Tuning a minibinder against a Paenibacillus carrier domain-containing protein

The target is a carrier domain-containing protein from Paenibacillus, or possibly one domain of it: MVFEKVKAIIEDIGIEDEIIESSRLYDDLALDSTELALVSTALAKAFGIFIESRVLKTYSVAQVIEAVALKA

The starting design is a minibinder of 74 residues: SEEEELEEIGEKIEEHYNEIVSLLRENGDDERLIAMLDQVGEVAQLPTPELVKAKVALAMLKIILDIAKEKFLN

Backbone model:
Amino acid sequence: MVFEKVKAIIEDIGIEDEIIESSRLYDDLALDSTELALVSTALAKAFGIFIESRVLKTYSVAQVIEAVALKA
Amino acid sequence: SEEEELEEIGEKIEEHYNEIVSLLRENGDDERLIAMLDQVGEVAQLPTPELVKAKVALAMLKIILDIAKEKFLN
Repeated sequence: MVFEKVKAIIEDIGIEDEIIESSRLYDDLALDSTELALVSTALAKAFGIFIESRVLKTYSVAQVIEAVALKA
Repeated sequence: SEEEELEEIGEKIEEHYNEIVSLLRENGDDERLIAMLDQVGEVAQLPTPELVKAKVALAMLKIILDIAKEKFLN
């Protein structure tokens, strides 16, 4: 459930690549600084967490999921 | 034209930003909302074409305004 929501947020940016838990947002999916800022904001809306875009640059999808779980 | 589109987006950016700030002033500072607004400012400083930054900033502000309304008006 969390994975599918995170995946949908990233897909809404326009990413067409396969998205799996090990996908790194910057290194694998090539999200740039503006796209990471949008993801940061969308995560705040969807889950009530705020992960700064420069932190998200170092994250994989799995790390986003972990951050969401820790807030719960 | 790109100039007209940028001007229209800029007006919407100002409108949304001012509404968020008004909500914060009326209801009290929220550290998370303030941090999200600071991130919008950081986007404005990126070495990216102005129209791209404006569209992203507006999209972010629309979401932040939704969050603020949900927090303060619900």

The site on the target runs along a helix bearing S33, T34, A37, L38, S40, T41, A44 and K45, then through a loop containing G48, I49 and F50, and on to S53. The binder meets it with its second and third helices and the loop between them. All structures and outcomes here are computed rather than measured, with each mutation's effect inferred from a predicted interface.

Each trial makes one mutation in the parent sequence, meaning the best design so far, and is compared with that parent.

1. Does L46S, in the binder's loop, leave the target bound more firmly than the parent sequence does? Prediction: No, far less firmly. Binder L46 rests against target S33 and T34, which the smaller, polar serine hardly reaches. Binder V56 also loses its contact with target L38. Binder M60 picks up L38 and binder Q39 gains a hydrogen bond to the backbone of target A37, but these additions apparently cannot replace the leucine's packing.

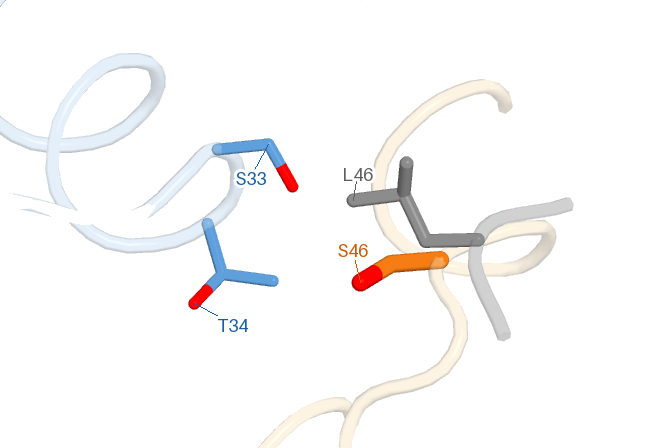
L46S beside target S33 and T34, with the old side chain in gray, the new one in orange and the target's residues in blue. Only one of the repeated predictions is pictured each time, with dashes for its possible hydrogen bonds; a bond that most other predictions lack is treated as absent in the text.

2. Does M60Y, in the third helix, make this binder stickier to the target? Prediction: No, much less sticky. Binder M60 lies against target A37 and T41, in the middle of the site. With tyrosine there, the complex has no reliable modelled arrangement, so new contacts cannot be read. A rigid aromatic ring may be too bulky for a space that suits flexible methionine.

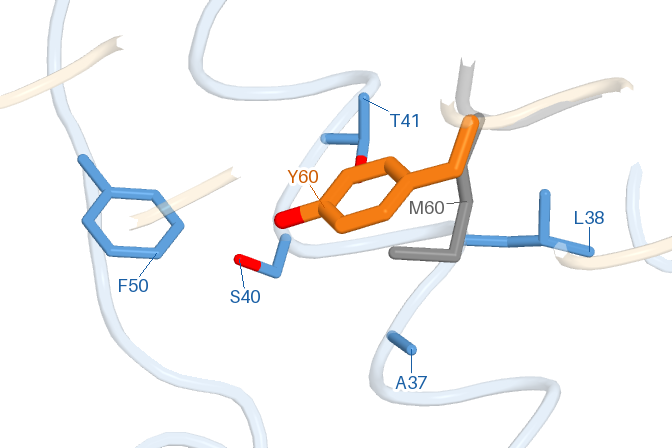
M60Y laid onto the parent's pose, with target A37, L38, S40, T41 and F50.

3. Does the E42Q variant, altered in the second helix, still hold onto the target as well as before? Prediction: Yes, about as well. Both glutamate and glutamine only graze target R54. Removing a negative charge near an arginine could be costly, but this pair seems too loosely associated to matter. The parent sequence keeps E42.

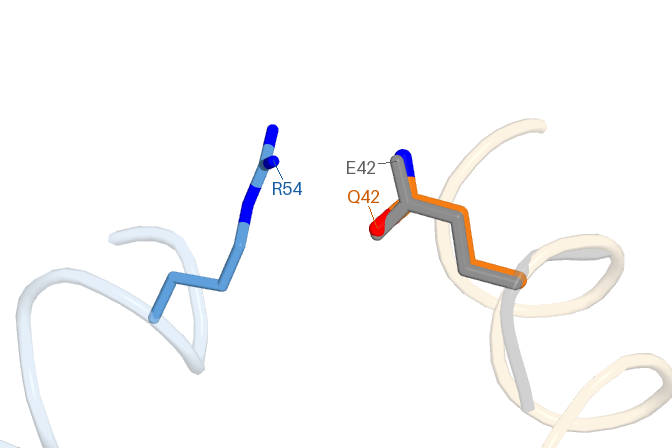
E42Q beside target R54.

4. Is I63T, in the third helix, harmful or helpful to the complex? Prediction: Neither; roughly neutral. Binder I63 touches target T41 and K45, and threonine keeps both contacts. The two side chains branch at the same carbon, so threonine can plausibly occupy much of the same space despite its hydroxyl. The mutation is not carried forward.

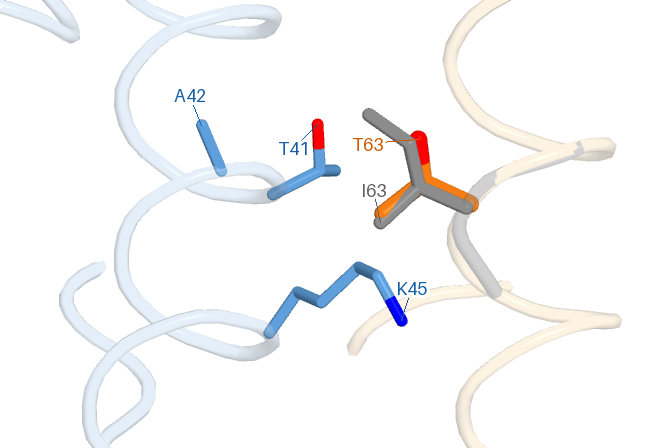
I63T with target T41, A42 and K45.

5. Would you expect M60I, in the third helix, to leave the target bound more firmly? Prediction: No, far less firmly. Isoleucine retains the methionine's contacts with target A37 and T41 and adds L38, while binder Q39 gains a hydrogen bond to the backbone of A37. However, the salt bridge from binder E70 to target K45 disappears. The branched side chain may seat the helix differently, and touching more residues does not guarantee a better fit.

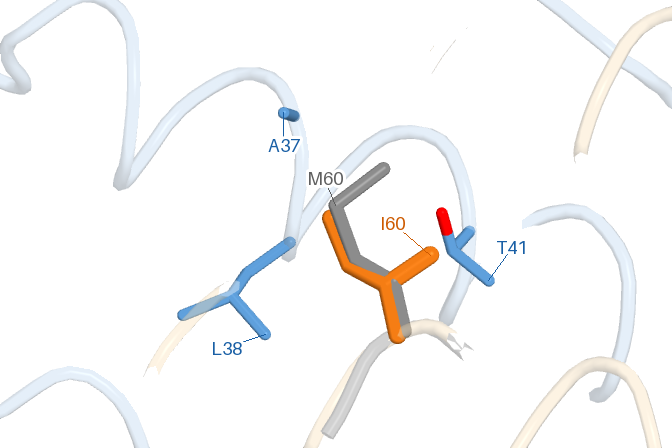
M60I with target A37, L38 and T41.

6. Does Q39E, in the second helix, make the binder stickier? Prediction: No, less sticky. Binder Q39 leans on target A37 and F50 and forms hydrogen bonds with S40 and with both the side chain and backbone of S53. Glutamate keeps the S53 bonds and settles against that residue, but lets go of the others. Glutamine probably suits this spot because its neutral amide can donate as well as accept hydrogen bonds, and is easier to bury than a charge.

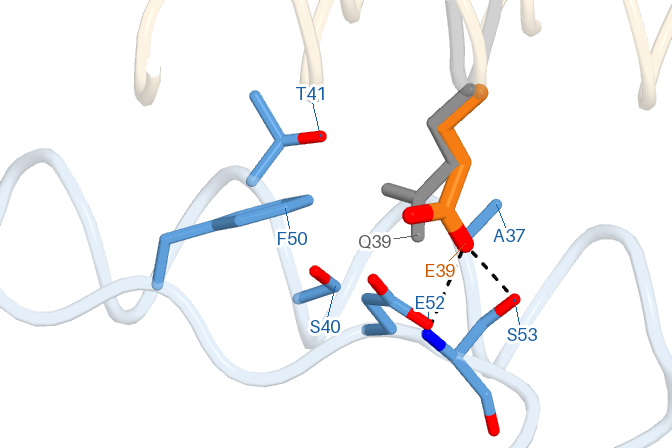
Q39E with target A37, S40, T41, F50, E52 and S53.

7. With I67W in its third helix, does the binder still hold on as well as before? Prediction: No, it holds on far less well. Binder I67 fits against target A44 and K45. Tryptophan touches only K45, and binder E70 loses its salt bridge to that lysine. The large ring likely cannot nestle beside the alanine and disturbs the neighbouring charge pair.

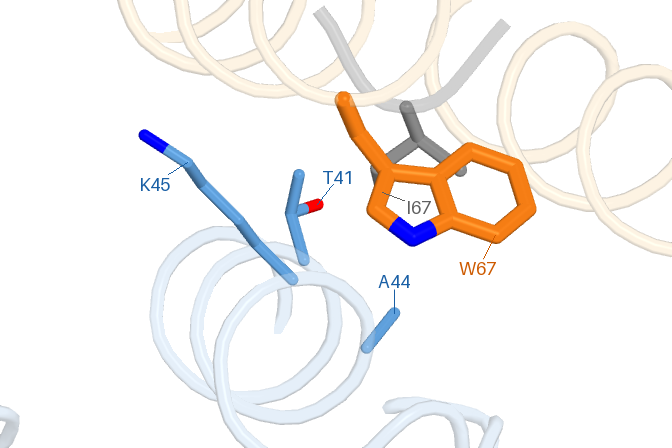
I67W with target T41, A44 and K45.

8. Does E70L, near the end of the third helix, harm or help the complex? Prediction: It does great harm. Binder E70 pairs with the positive charge of target K45, which leucine cannot do. The variant cannot be placed on the target with confidence, so the missing salt bridge is a likely explanation rather than a demonstrated one.

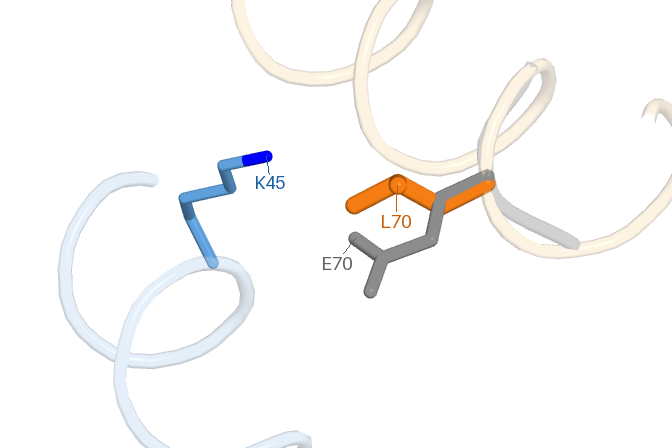
E70L laid onto the parent's pose, with target K45.

9. Is the target held more firmly after E8I, in the binder's first helix? Prediction: No, about as firmly. Neither glutamate nor isoleucine makes a lasting contact with the target from here, which probably explains why so large a change in chemistry has so little effect. The parent sequence stays as it is.

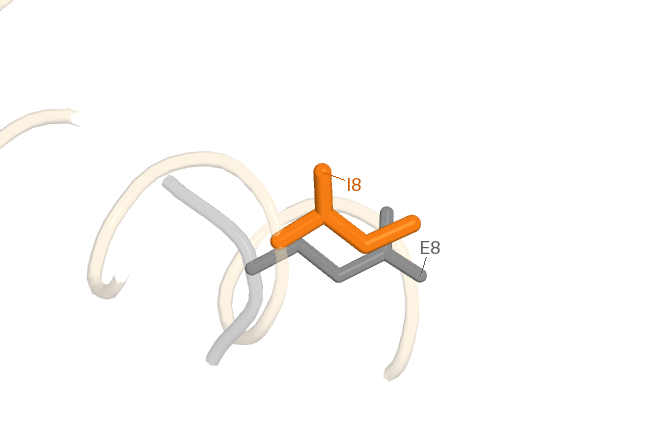
E8I, with no target residue near enough to be drawn.

10. Is the binder stickier with M36K in its second helix? Prediction: No, much less sticky. Binder M36 sits against target A44 and F50, a nonpolar patch, and the lysine variant yields no trustworthy placement. Although lysine is also long and flexible, it would presumably bring a charge into a spot sheltered from water.

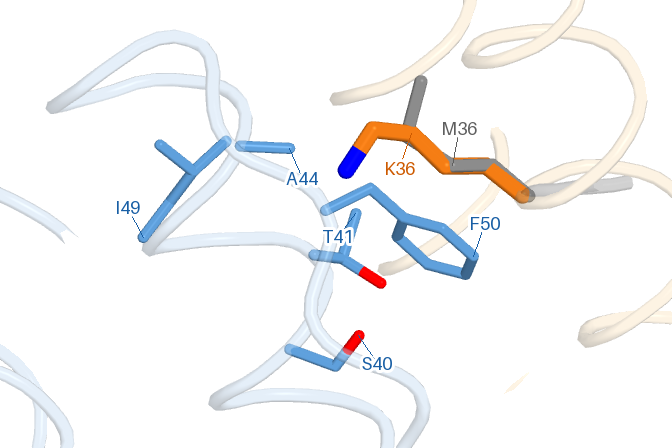
M36K laid onto the parent's pose, with target S40, T41, A44, I49 and F50.

11. Does the A35L variant, changed in the second helix, keep its hold on the target? Prediction: Yes, about as well as before. Binder A35 already touches target F50, and leucine touches the same ring without finding another partner. The extra nonpolar bulk appears to add little, and the parent sequence keeps alanine.

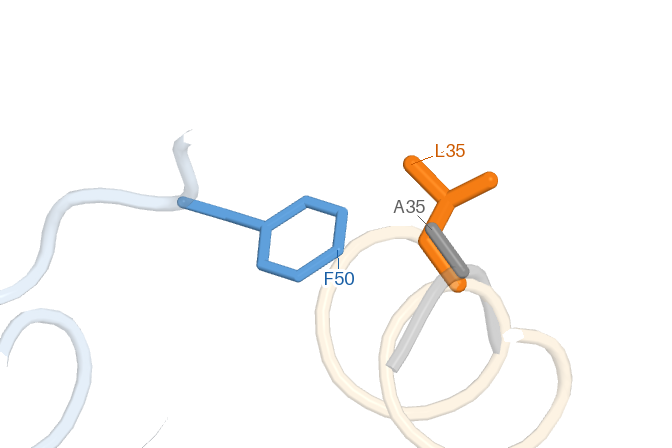
A35L beside target F50.

12. Is T48D, in the binder's loop, harmful or helpful to the complex? Prediction: Helpful. Threonine and aspartate both rest against target T34, but aspartate also brings a negative charge close to target D32. That would ordinarily be unfavorable, so the contacts do not explain the gain. T48D becomes part of the parent sequence.

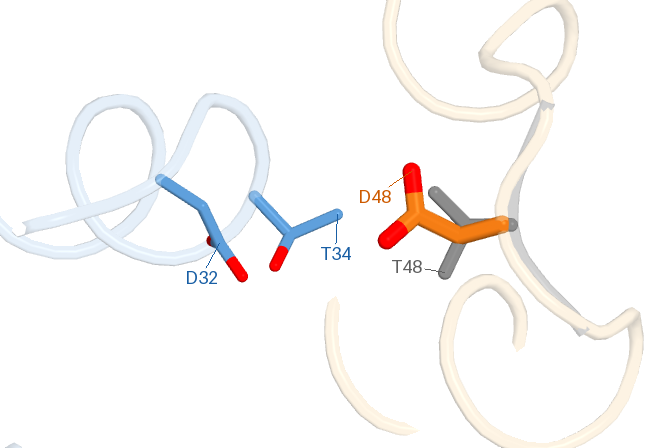
T48D with target D32 and T34.

13. Does R32M, in the second helix, leave the target bound more firmly than this new parent does? Prediction: Yes, more firmly. Binder R32 touches target F50 and donates a hydrogen bond to the backbone of G48, but sits near the positive charge of target K71. Methionine gives up the bond and lies against both I49 and F50. Relief from repulsion, added nonpolar contact or both may account for the gain. R32M joins T48D in the parent sequence.

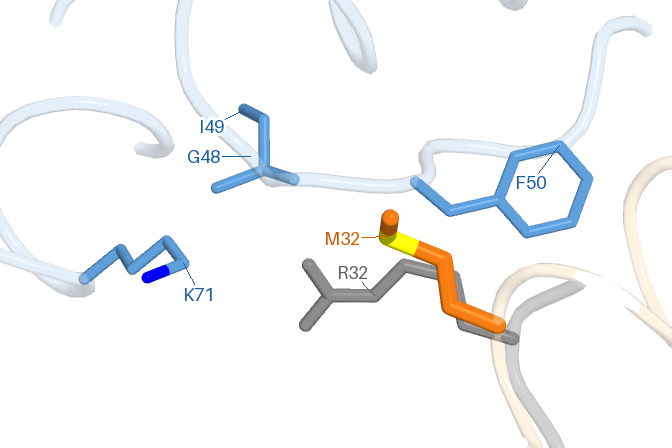
R32M with target G48, I49, F50 and K71.

14. Does D66A, in the third helix, make the binder stickier? Prediction: No, about equally sticky. Binder D66 only brushes target K45, as does alanine. The lysine's salt bridge is with binder E70, so this second negative charge appears dispensable in the parent sequence. The mutation is not kept.

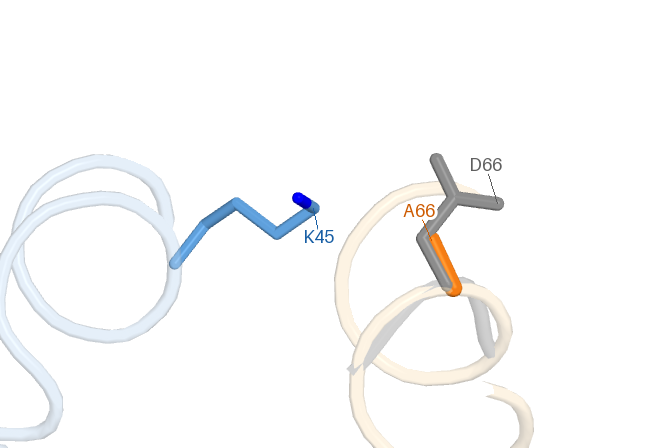
D66A beside target K45.

15. Does the D66E variant still hold onto the target as well as the parent sequence? Prediction: Yes, about as well. Glutamate keeps the charge and lengthens the side chain by one carbon, yet its contact with target K45 remains marginal. Extra reach alone seems insufficient to engage the lysine, and D66 stays.

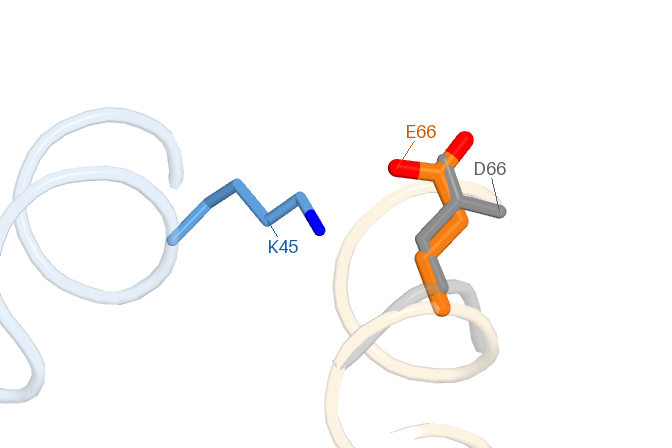
D66E beside target K45.

16. Is the loop mutation L46S harmful or helpful now that the parent sequence carries T48D and R32M? Prediction: Very harmful. Serine again gives up most of the leucine's contact with target S33 and T34, and this time binder D48 also comes away from T34. The same outcome in two backgrounds suggests that L46 anchors the loop against this end of the target helix.

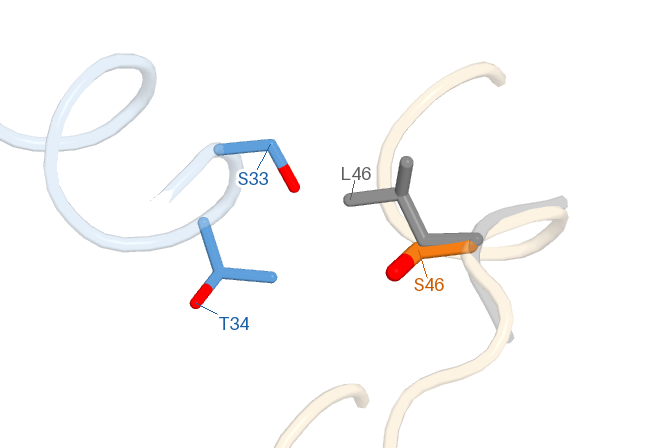
L46S with target S33 and T34.

17. Would you expect I63G, in the third helix, to leave the target bound more firmly? Prediction: No, about as firmly. Where isoleucine meets target T41 and K45, glycine scarcely reaches T41. Binder M60 loses its contact with T41 too, and binder E70 loses its salt bridge. However, binder M36 now meets T41, and binder D66 takes over the salt bridge to K45. These replacements may offset the losses. The parent sequence keeps I63.

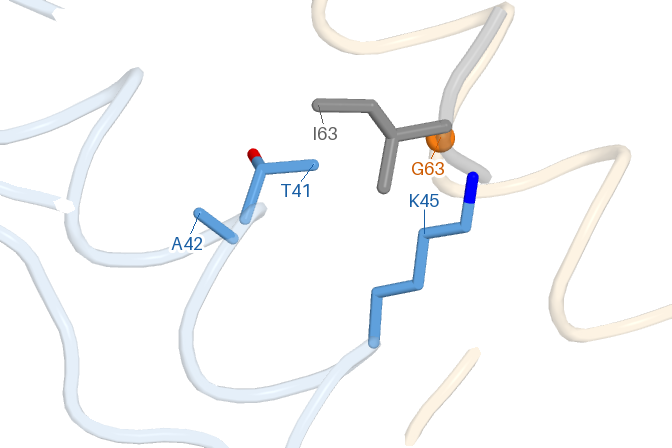
I63G with target T41, A42 and K45.

18. Does M60I make the binder stickier when it is added to T48D and R32M? Prediction: No, less sticky. The setback is smaller than in trial 5. Both side chains touch target A37 and T41 and nothing is lost elsewhere, so the contacts offer no explanation. The salt bridge lost in trial 5 is therefore unlikely to be the whole story, and methionine's unbranched shape may simply fit better.

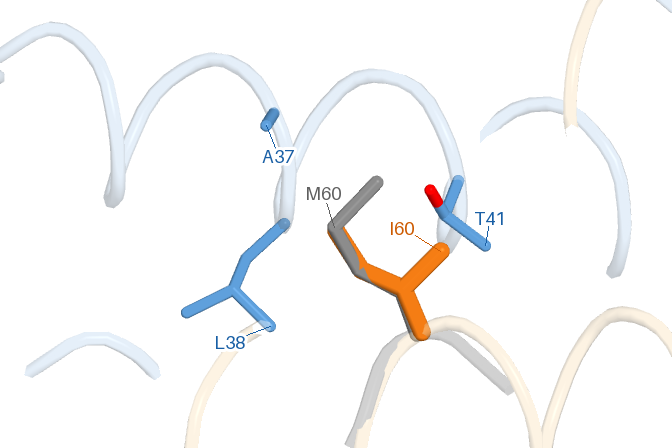
M60I with target A37 and T41.

19. With A35N in its second helix, does the binder hold on as well as before? Prediction: Yes, about as well. Asparagine keeps the alanine's contact with target F50, and binder M36 gains one with target T41. Together with A35L, this suggests that position 35 has room for polar and nonpolar side chains alike. The mutation is not carried forward.

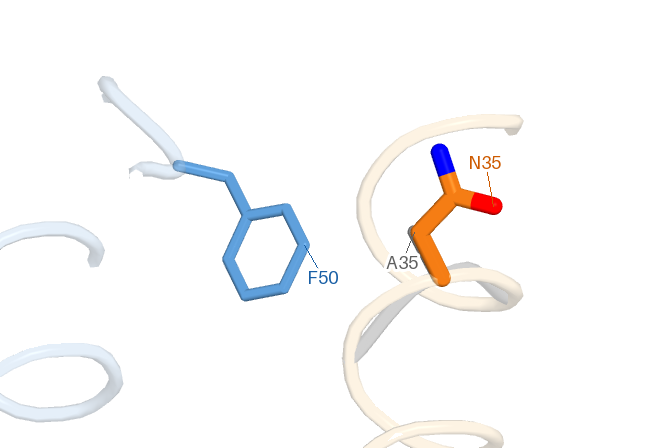
A35N beside target F50.

The best design overall carries T48D and R32M: SEEEELEEIGEKIEEHYNEIVSLLRENGDDEMLIAMLDQVGEVAQLPDPELVKAKVALAMLKIILDIAKEKFLN

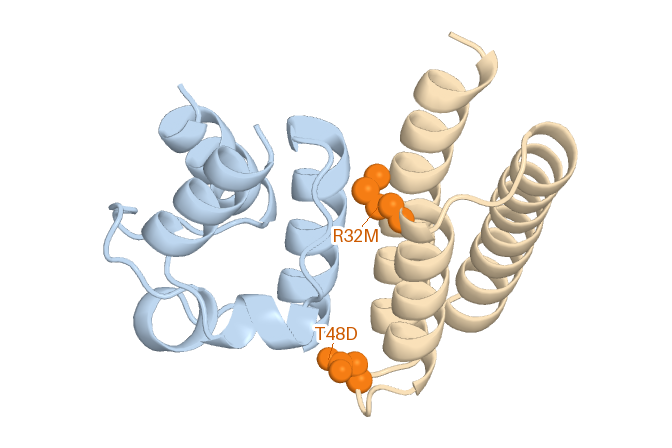
The whole final complex, with the target in pale blue, the binder in pale orange and the side chains changed by R32M and T48D as orange spheres.

This design is predicted to bind far better than the starting one, and its interface is modelled with confidence.

What the predictions favor is a set of well-fitted nonpolar side chains along the target helix and the loop after it. On the binder, that means leucine at 46 against target S33 and T34, methionine at 60 against A37 and T41, methionine at 36 against A44 and F50, and isoleucine at 67 against A44 and K45. At binder position 32, beside target I49 and F50, they prefer methionine to arginine.

Among polar residues, they favor a neutral glutamine at binder position 39 for hydrogen bonds to target S40 and S53. They also favor an acidic partner for target K45, normally binder E70, although D66 appears able to stand in when position 63 is glycine. Aspartate is preferred to threonine at binder position 48, for reasons that remain unclear.

Binder positions 8, 35, 42, 63 and 66 tolerate the mutations tried, with no clear predicted gain. The predictions argue against a small polar residue at 46, a charge at 36 or 39, a large aromatic ring at 60 or 67, a branched isoleucine at 60, and a nonpolar replacement for the acid at 70.